Designing a minibinder against a bacterial deaminase-reductase domain protein

The target is a bacterial bifunctional deaminase-reductase C-terminal domain-containing protein from the Parcubacteria group.

Target sequence: MNIILAAVISLDGKITRHNETGAISWNSIEDKKHFARLIAKSDAIIMGRKTYEAARKIIVLSPRRLRIVLTRAPEKYKKEAVSRELEFSKESPRQIIRRLQKMGRRKILIVGGGEIYALFLREGLVSRIELTIEPKIFGTGGNFLAPLQMKKEFRLVSARRLNRRGTLLLTYDVISTT

Starting binder sequence: MSYDDLPPAILAILDRFAREYAKIVGPDGPDDDFIEYAKMMAKAEGATVSEEEKEAGIRGWRARQ

Modelled complex:
């Protein structure tokens, strides 16, 4: 099982600009293509409620890729659920991963937001970080990670400049002791 | 709406998106994934392509491959 955390941030570590809601408008075309490649290779996608609401008009459901939306009130979304394609859940990160493993889902993509990123990182479930950094500073907005105490180490696998403006893609692998 | 009704400029945009995505997943990926990619990229590029045009154009392009 391979669990990839994918994020795009500003230079000052923001995943949203100021109080903006909805689909991110500020990330580069190169980052959008990168996300599309990650999505295409995934068997499951895990996201928080706010991330789902921002992306719902773009999402096209498929039985090849199970989307799981973490929410404290999954019953509120009962009418939107689609068997084998879209679920709403209050399961813990470990419960979700164990269930996905039993279902034979092997390539898992975590797409945010900051609470979801932090929860999966804290539980030691993330195999790889695919981090896009846009050359912008917002000053305010949602942070990449919600504030959770943890100590995690990763090894840089690659650093690529995606365009002339200086969009960077950093790939980090979890440090293995085996 | 039919694939044959689409303006050439719209078809050119959707053809480009479909070819890009086929390099990622191969030619046999499901139409729904191709349509999702087209929705994402049209929004990203500011291309004026309706949802109906995306569906008709991608499905028609795929059927002709």
């Amino acid at each position: 099982m391979n669990i990839i955390l994918a994020a795009v941030i500003s230079l000052d570590g923001k995943i949203t600009r100021h109080n903006e809601t909805g689909a991110i408008s500020w990330n580069s075309i190169e980052d959008k293509k990168h996300f599309a490649r990650l999505i295409a290779k995934s068997d499951a996608i895990i996201m928080g409620r706010k991330t789902y609401e921002a992306a719902r008009k773009i999402i096209v459901l498929s039985p090849r890729r199970l989307r799981i939306v973490l929410t404290r009130a999954p019953e509120k979304y009962k009418k939107e659920a689609v068997s084998r394609e879209l679920e709403f859940s209050k399961e813990s990160p470990r419960q979700i991963i164990r269930r996905l493993q039993k279902m034979g889902r092997r390539k898992i993509l975590i797409v945010g937001g900051g609470e979801i990123y932090a929860l999966f990182l804290r539980e030691g479930l993330v195999s790889r970080i695919e981090l896009t950094i846009e050359p912008k500073i917002f000053g305010t907005g949602g942070n990449f990670l919600a504030p959770l105490q943890m100590k995690k180490e990763f090894r840089l696998v690659s650093a690529r400049r995606l365009n002339r403006r200086g969009t960077l893609l950093l790939t980090y692998d979890v440090i293995s002791t085996t | 709406m039919s694939y044959d009704d689409l303006p050439p400029a719209i078809l050119a945009i959707l053809d480009r998106f479909a070819r890009e995505y086929a390099k990622i997943v191969g030619p046999d990926g499901p139409d729904d994934d191709f349509i999702e990619y087209a929705k994402m990229m049209a929004k990203a590029e500011g291309a004026t392509v309706s949802e109906e045009e995306k569906e008709a154009g991608i499905r028609g392009w795929r059927a002709r491959q």

All structures and binding outcomes here are computed predictions, and none has been measured.

Problem: How does Y37->K in the starting binder look for binding?

Solution: Poor; predicted binding deteriorates sharply. Y37, in the binder's second helix, rests against target A36, and with lysine there the complex can no longer be modelled reliably. The target helix around A36 carries K32, K33 and R37, so a likely explanation is that the edit trades a broad packing surface for a positive charge among other positive charges. The starting design remains the running best.

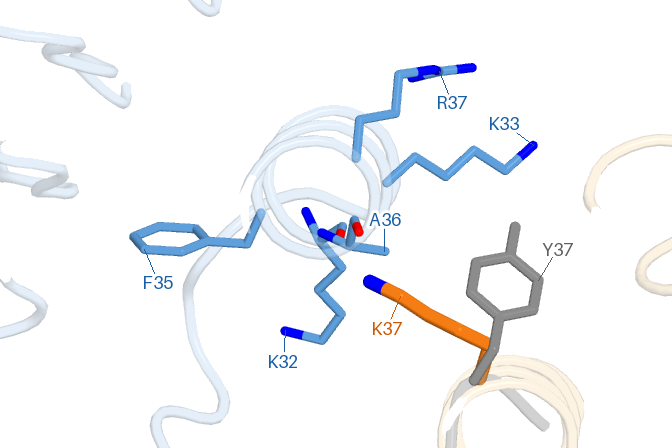
Y37->K laid onto the earlier pose near target K32, K33, F35, A36 and R37, with the old side chain in gray, the new one in orange and target residues in blue. Here and below, any dashes link polar atoms that lie close in one sampled model; the description keeps to bonds found in a majority of the models.

Problem: Is the Y21->M variant going to bind the target worse?

Solution: No, it is predicted to bind far better. Position 21, in the first helix, only grazes target A36 and A40 with either side chain, so its own contacts do not explain the gain. Elsewhere, binder D32 gains a salt bridge with target R64. Perhaps the slimmer, more flexible methionine lets the binder settle more favorably. This variant becomes the running best.

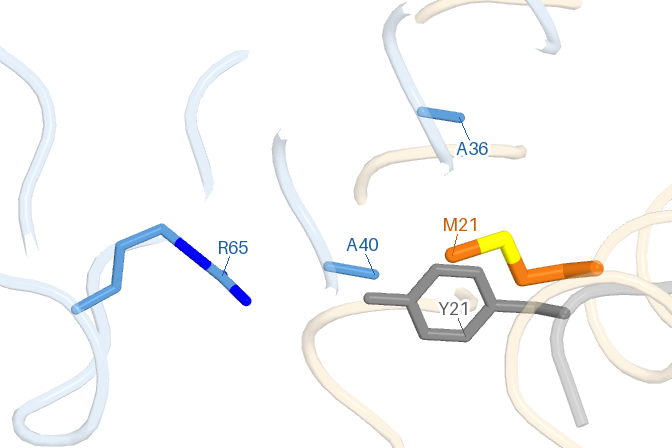
Y21->M, shown with target A36, A40 and R65.

Problem: After I13->L, I35->L and E51->D, how well does this binder bind?

Solution: Better than before, according to the prediction. Position 13 in the first helix and position 51 in the third have no lasting contact with the target before or after. In the second helix, I35 only brushes target V60, whereas L35 nestles against it, and binder D32 adds a hydrogen bond to target S62. Leucine branches farther from the backbone and may reach V60 more easily, though no edit can be credited alone. All three join M21 in the running best.

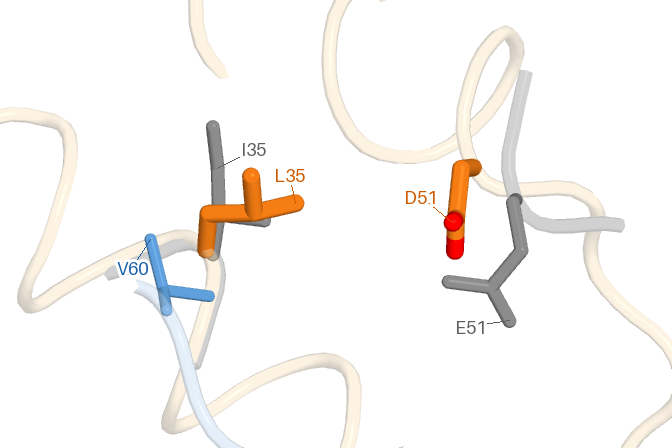
I35->L and E51->D, shown with target V60.

Problem: Should the variant with L11->Q, E20->Q and M21->Y bind worse than the running best?

Solution: Yes, it is expected to bind far worse. All three edits lie in the first helix, where position 11 stays out of regular contact. Binder E20 forms a salt bridge with target K33 that neutral glutamine cannot keep, and the restored tyrosine lacks M21's light touch on target A40. The binder shifts, its D32 losing target S62 and R64 and its M41 leaving target I29. Either the lost charge or the bulkier ring could contribute. The edits are dropped.

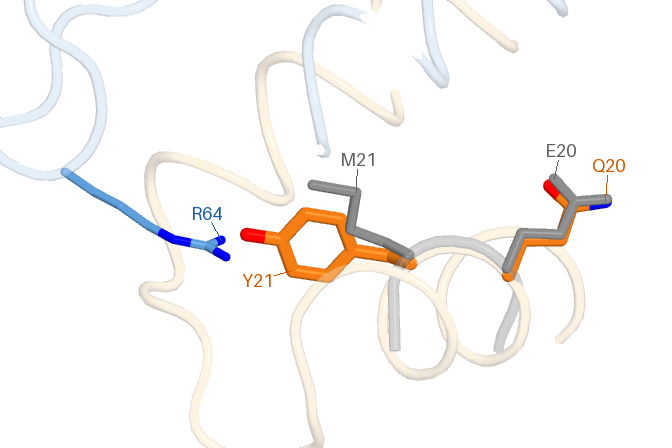
E20->Q and M21->Y, with the old binder laid onto the new pose and target R64 drawn.

Problem: What would you expect if E20->Q, M21->Y and R62->K were applied to the binder?

Solution: Expect much weaker binding. Q20 only skims target K33 where glutamate forms a salt bridge, and Y21 grazes target A40 as methionine does. Binder position 62, in the third helix, makes no persistent contact either way. Binder I24 gains packing against target K33, and binder E36 against target I59, but this evidently does not compensate. The two first-helix edits are again the natural suspects, and the running best stands.

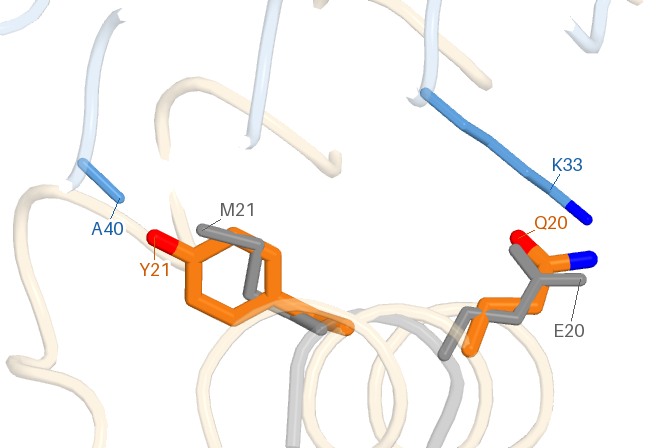
E20->Q and M21->Y, shown with target K33 and A40.

Problem: How does E20->Q on its own look for binding?

Solution: Poor; computed binding falls steeply. Glutamine is nearly the size of glutamate but uncharged, and the salt bridge with target K33 dwindles to a faint contact. Binder D32 also loses its hydrogen bond to target S62 and its salt bridge with R64. The charge at position 20 therefore seems to help seat the whole binder. This edit could account for the previous two results, without showing that their other edits are harmless. E20 stays.

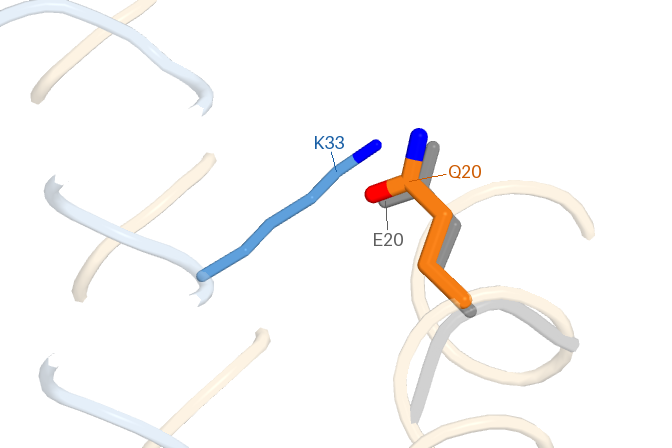
E20->Q, shown with target K33.

Problem: Is the variant with E36->N, Y37->L and K43->P going to bind the target worse?

Solution: Yes, far worse in the prediction. All three edits fall in the second helix. Binder E36 forms a salt bridge with target R67, hydrogen-bonds to the backbone of V60 and lies against that residue; the shorter, neutral asparagine keeps only the packing. L37 hardly reaches target A36, and P43 gives up the lysine's contacts with target A23 and I58. Proline may also distort the helix. Binder D33 gains contact with target A40, but binder K39 loses its hydrogen bond to the backbone of target K57. The blame cannot be divided, and none of the edits is kept.

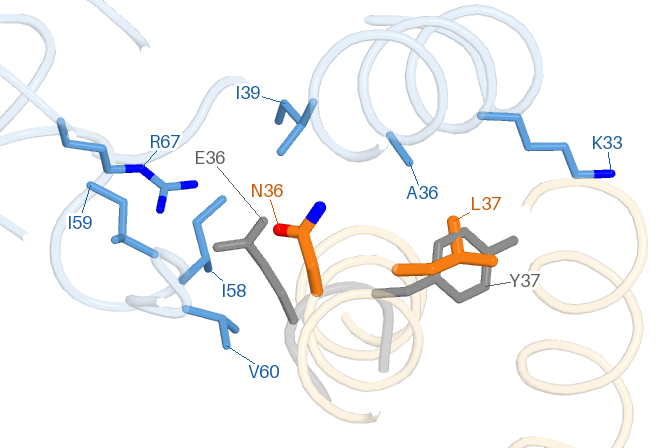
E36->N and Y37->L, shown with target K33, A36, I39, I58, I59, V60 and R67.

Problem: After E20->Q, L35->M and M41->T, how well does this binder bind?

Solution: Probably much less well than before, and no dependable bound arrangement emerges. In the running best, E20 pairs with target K33, L35 covers target V60, and M41 in the second helix lies against target I29 and K32. Threonine is short and polar and might not fill methionine's place. However, E20->Q is very costly alone, so this variant says little about the other two edits. It is set aside.

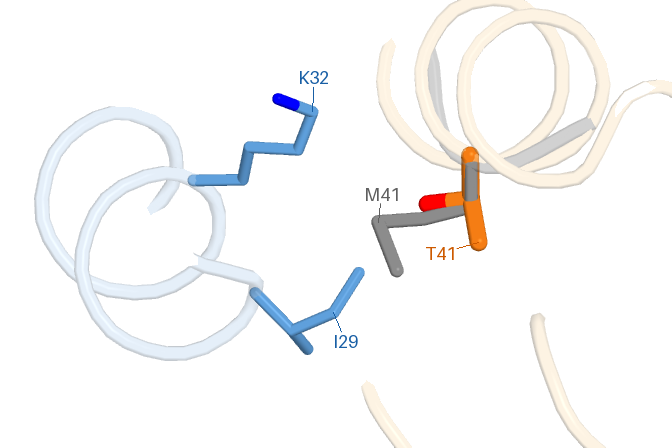
M41->T laid onto the earlier pose, with target I29 and K32.

Problem: Should the K43->A variant bind worse than the running best?

Solution: No, its predicted binding is about the same. K43, in the second helix, leans on target A23 and I58, and alanine makes no regular contact with the target. That packing appears dispensable. This suggests that the earlier variant containing K43->P suffers from proline itself or from its other edits, more than from losing the lysine. With no clear gain, the running best keeps K43.

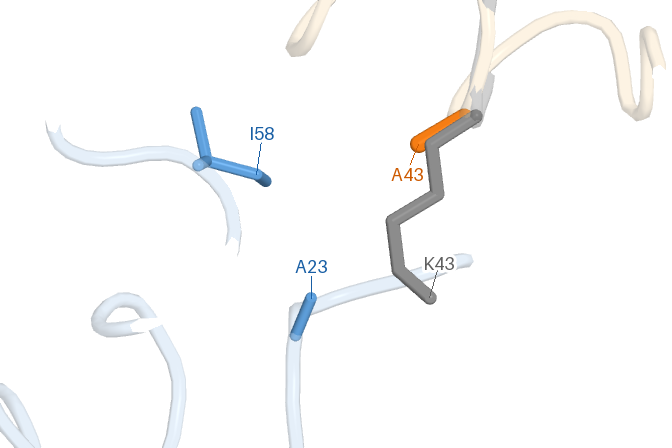
K43->A, shown with target A23 and I58.

Problem: What would you expect if P30->Y, D32->W and K39->W were applied to the binder?

Solution: Expect far weaker binding, with no trustworthy model of the complex. P30, in the loop before the second helix, sits against target R64. D32 contacts target V60, hydrogen-bonds to S62 and pairs with R64. K39 lies along target I58 and V60 and hydrogen-bonds to the backbone of K57. Three large aromatic side chains plausibly crowd this stretch of the target while removing its polar partners, but their separate effects are unknown. The running best is unchanged.

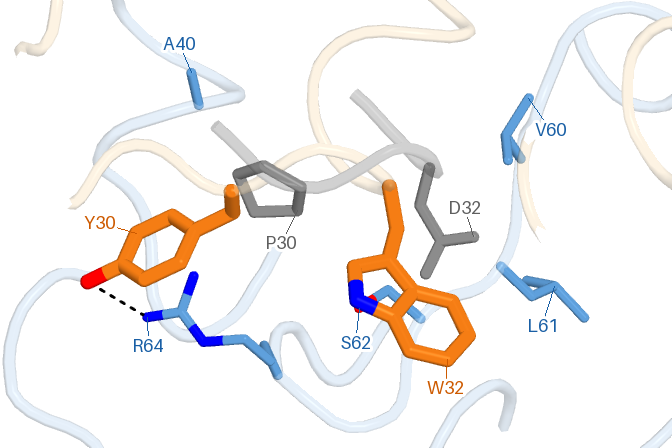
D32->W and P30->Y, shown with target A40, V60, L61, S62 and R64.

Problem: How does the combination of E20->A, D32->N and M40->I look for binding?

Solution: Poor; predicted binding drops greatly and the binder's placement becomes uncertain. The first two edits remove the negative charges that pair with target K33 and R64. M40, in the second helix, rests on target K32 and A36, which the shorter, branched isoleucine may reach less well. Losing the charge at position 20 could be enough, so the other edits cannot be judged individually. All three are discarded.

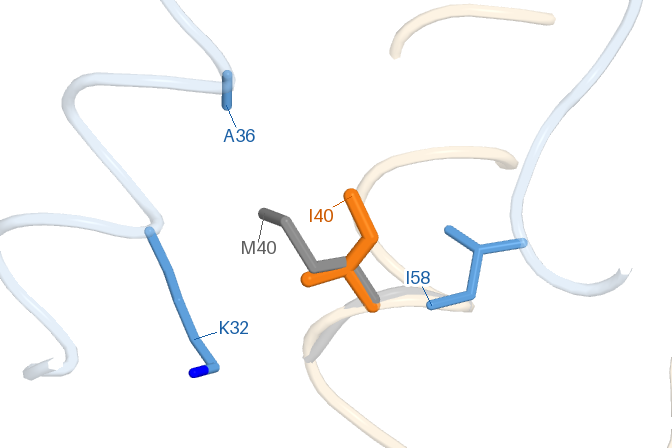
M40->I laid onto the earlier pose, with target K32, A36 and I58.

Problem: Is the E55->L variant going to bind the target worse?

Solution: No, the two are predicted to bind about equally. Position 55 is in the third helix, and neither residue engages the target consistently. Unlike E20, this glutamate has no target partner to lose, which probably explains the tolerance. The edit is not carried forward.

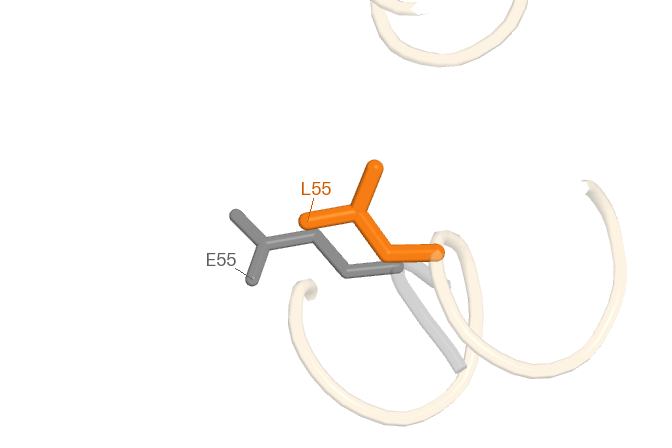
E55->L, with no target residue close enough to be drawn.

Problem: After K54->I, how well does this binder bind?

Solution: Probably about as well as before. This third-helix position also has no sustained target contact with either side chain. Binder E36 loses its hydrogen bond to the backbone of target V60, with no evident cost, so that bond may not be essential by itself. The running best retains K54.

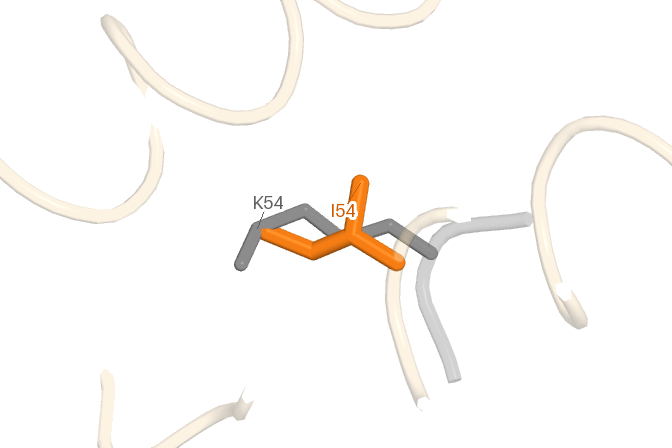
K54->I, with no target residue near enough to be shown.

Problem: Should the variant with E20->P, M21->L and P30->N bind worse than the running best?

Solution: Yes, it is predicted to bind far worse, and it docks differently. P20 meets target V60 in place of glutamate's salt bridge with K33, L21 brushes target A36 instead of A40, and N30 lacks proline's contact with target R64. The lost charge, a proline within the first helix and a looser loop could each contribute. The variant is not kept.

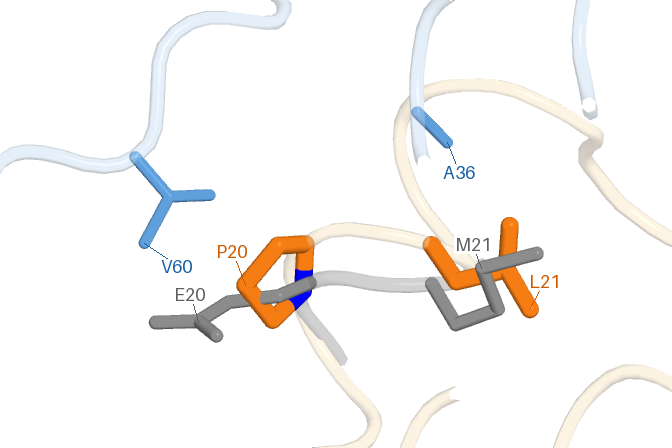
E20->P and M21->L, with the old binder laid onto the new pose and target A36 and V60 drawn.

Problem: What would you expect if K39->L were applied to the binder?

Solution: Expect much weaker binding, with no convincing placement on the target. Leucine might seem suited to target I58 and V60, but lysine already lays its hydrocarbon stem against them while its amino group can hydrogen-bond to the backbone of K57. Leucine is shorter and has no polar tip, so it probably cannot serve both roles. K39 stays.

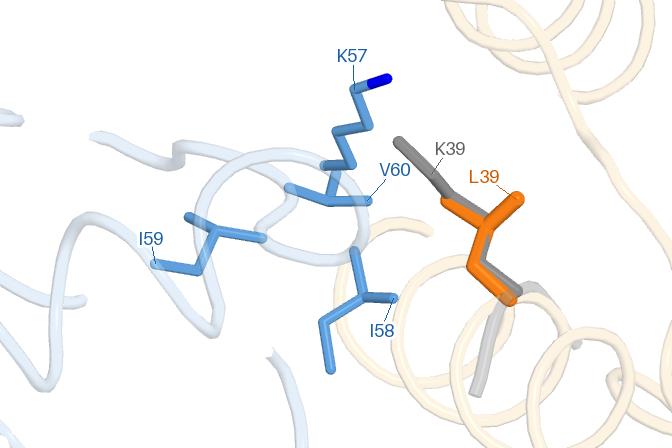
K39->L, shown with target K57, I58, I59 and V60.

The best design overall carries I13->L, Y21->M, I35->L and E51->D. Its interface is modelled with confidence, and it is predicted to bind far better than the start.

Final binder sequence: MSYDDLPPAILALLDRFAREMAKIVGPDGPDDDFLEYAKMMAKAEGATVSDEEKEAGIRGWRARQ

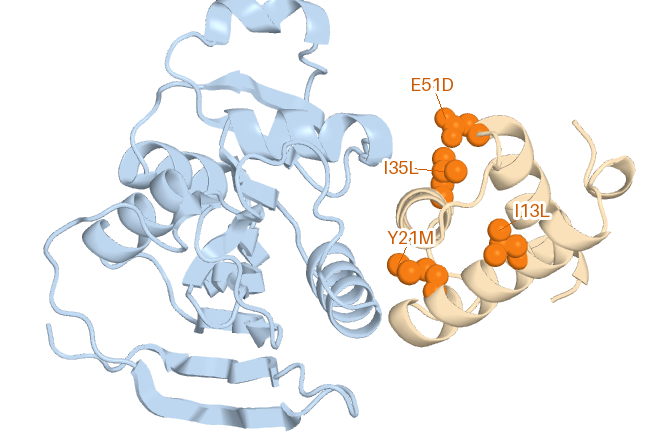
The whole final complex, with the target in pale blue, the binder in pale orange and side chains that differ from the start as orange spheres.

The predictions favor a binder that meets this target's positive charges with acidic side chains and covers the nonpolar surface between them. Single edits give the clearest support for glutamate at binder position 20 opposite target K33, tyrosine over lysine at 37 against target A36, lysine at 39 along target K57, I58 and V60, and methionine over tyrosine at 21.

Other features rest on modelled contacts and combined edits. Binder D32, D33 and E36 pair with target R64, R65 and R67. Nonpolar packing comes from binder L35 on target V60, M40 and M41 on the target helix at I29, K32 and A36, I24 on target R37, and P30 on target R64. Binder positions 43, 54 and 55 tolerate the single edits tried but gain nothing from them.

The predictions argue against neutralizing E20, putting a positive charge at 37 or replacing K39 with leucine. Less directly, they also disfavor prolines within the contacting helices and bulky aromatics against the target loop.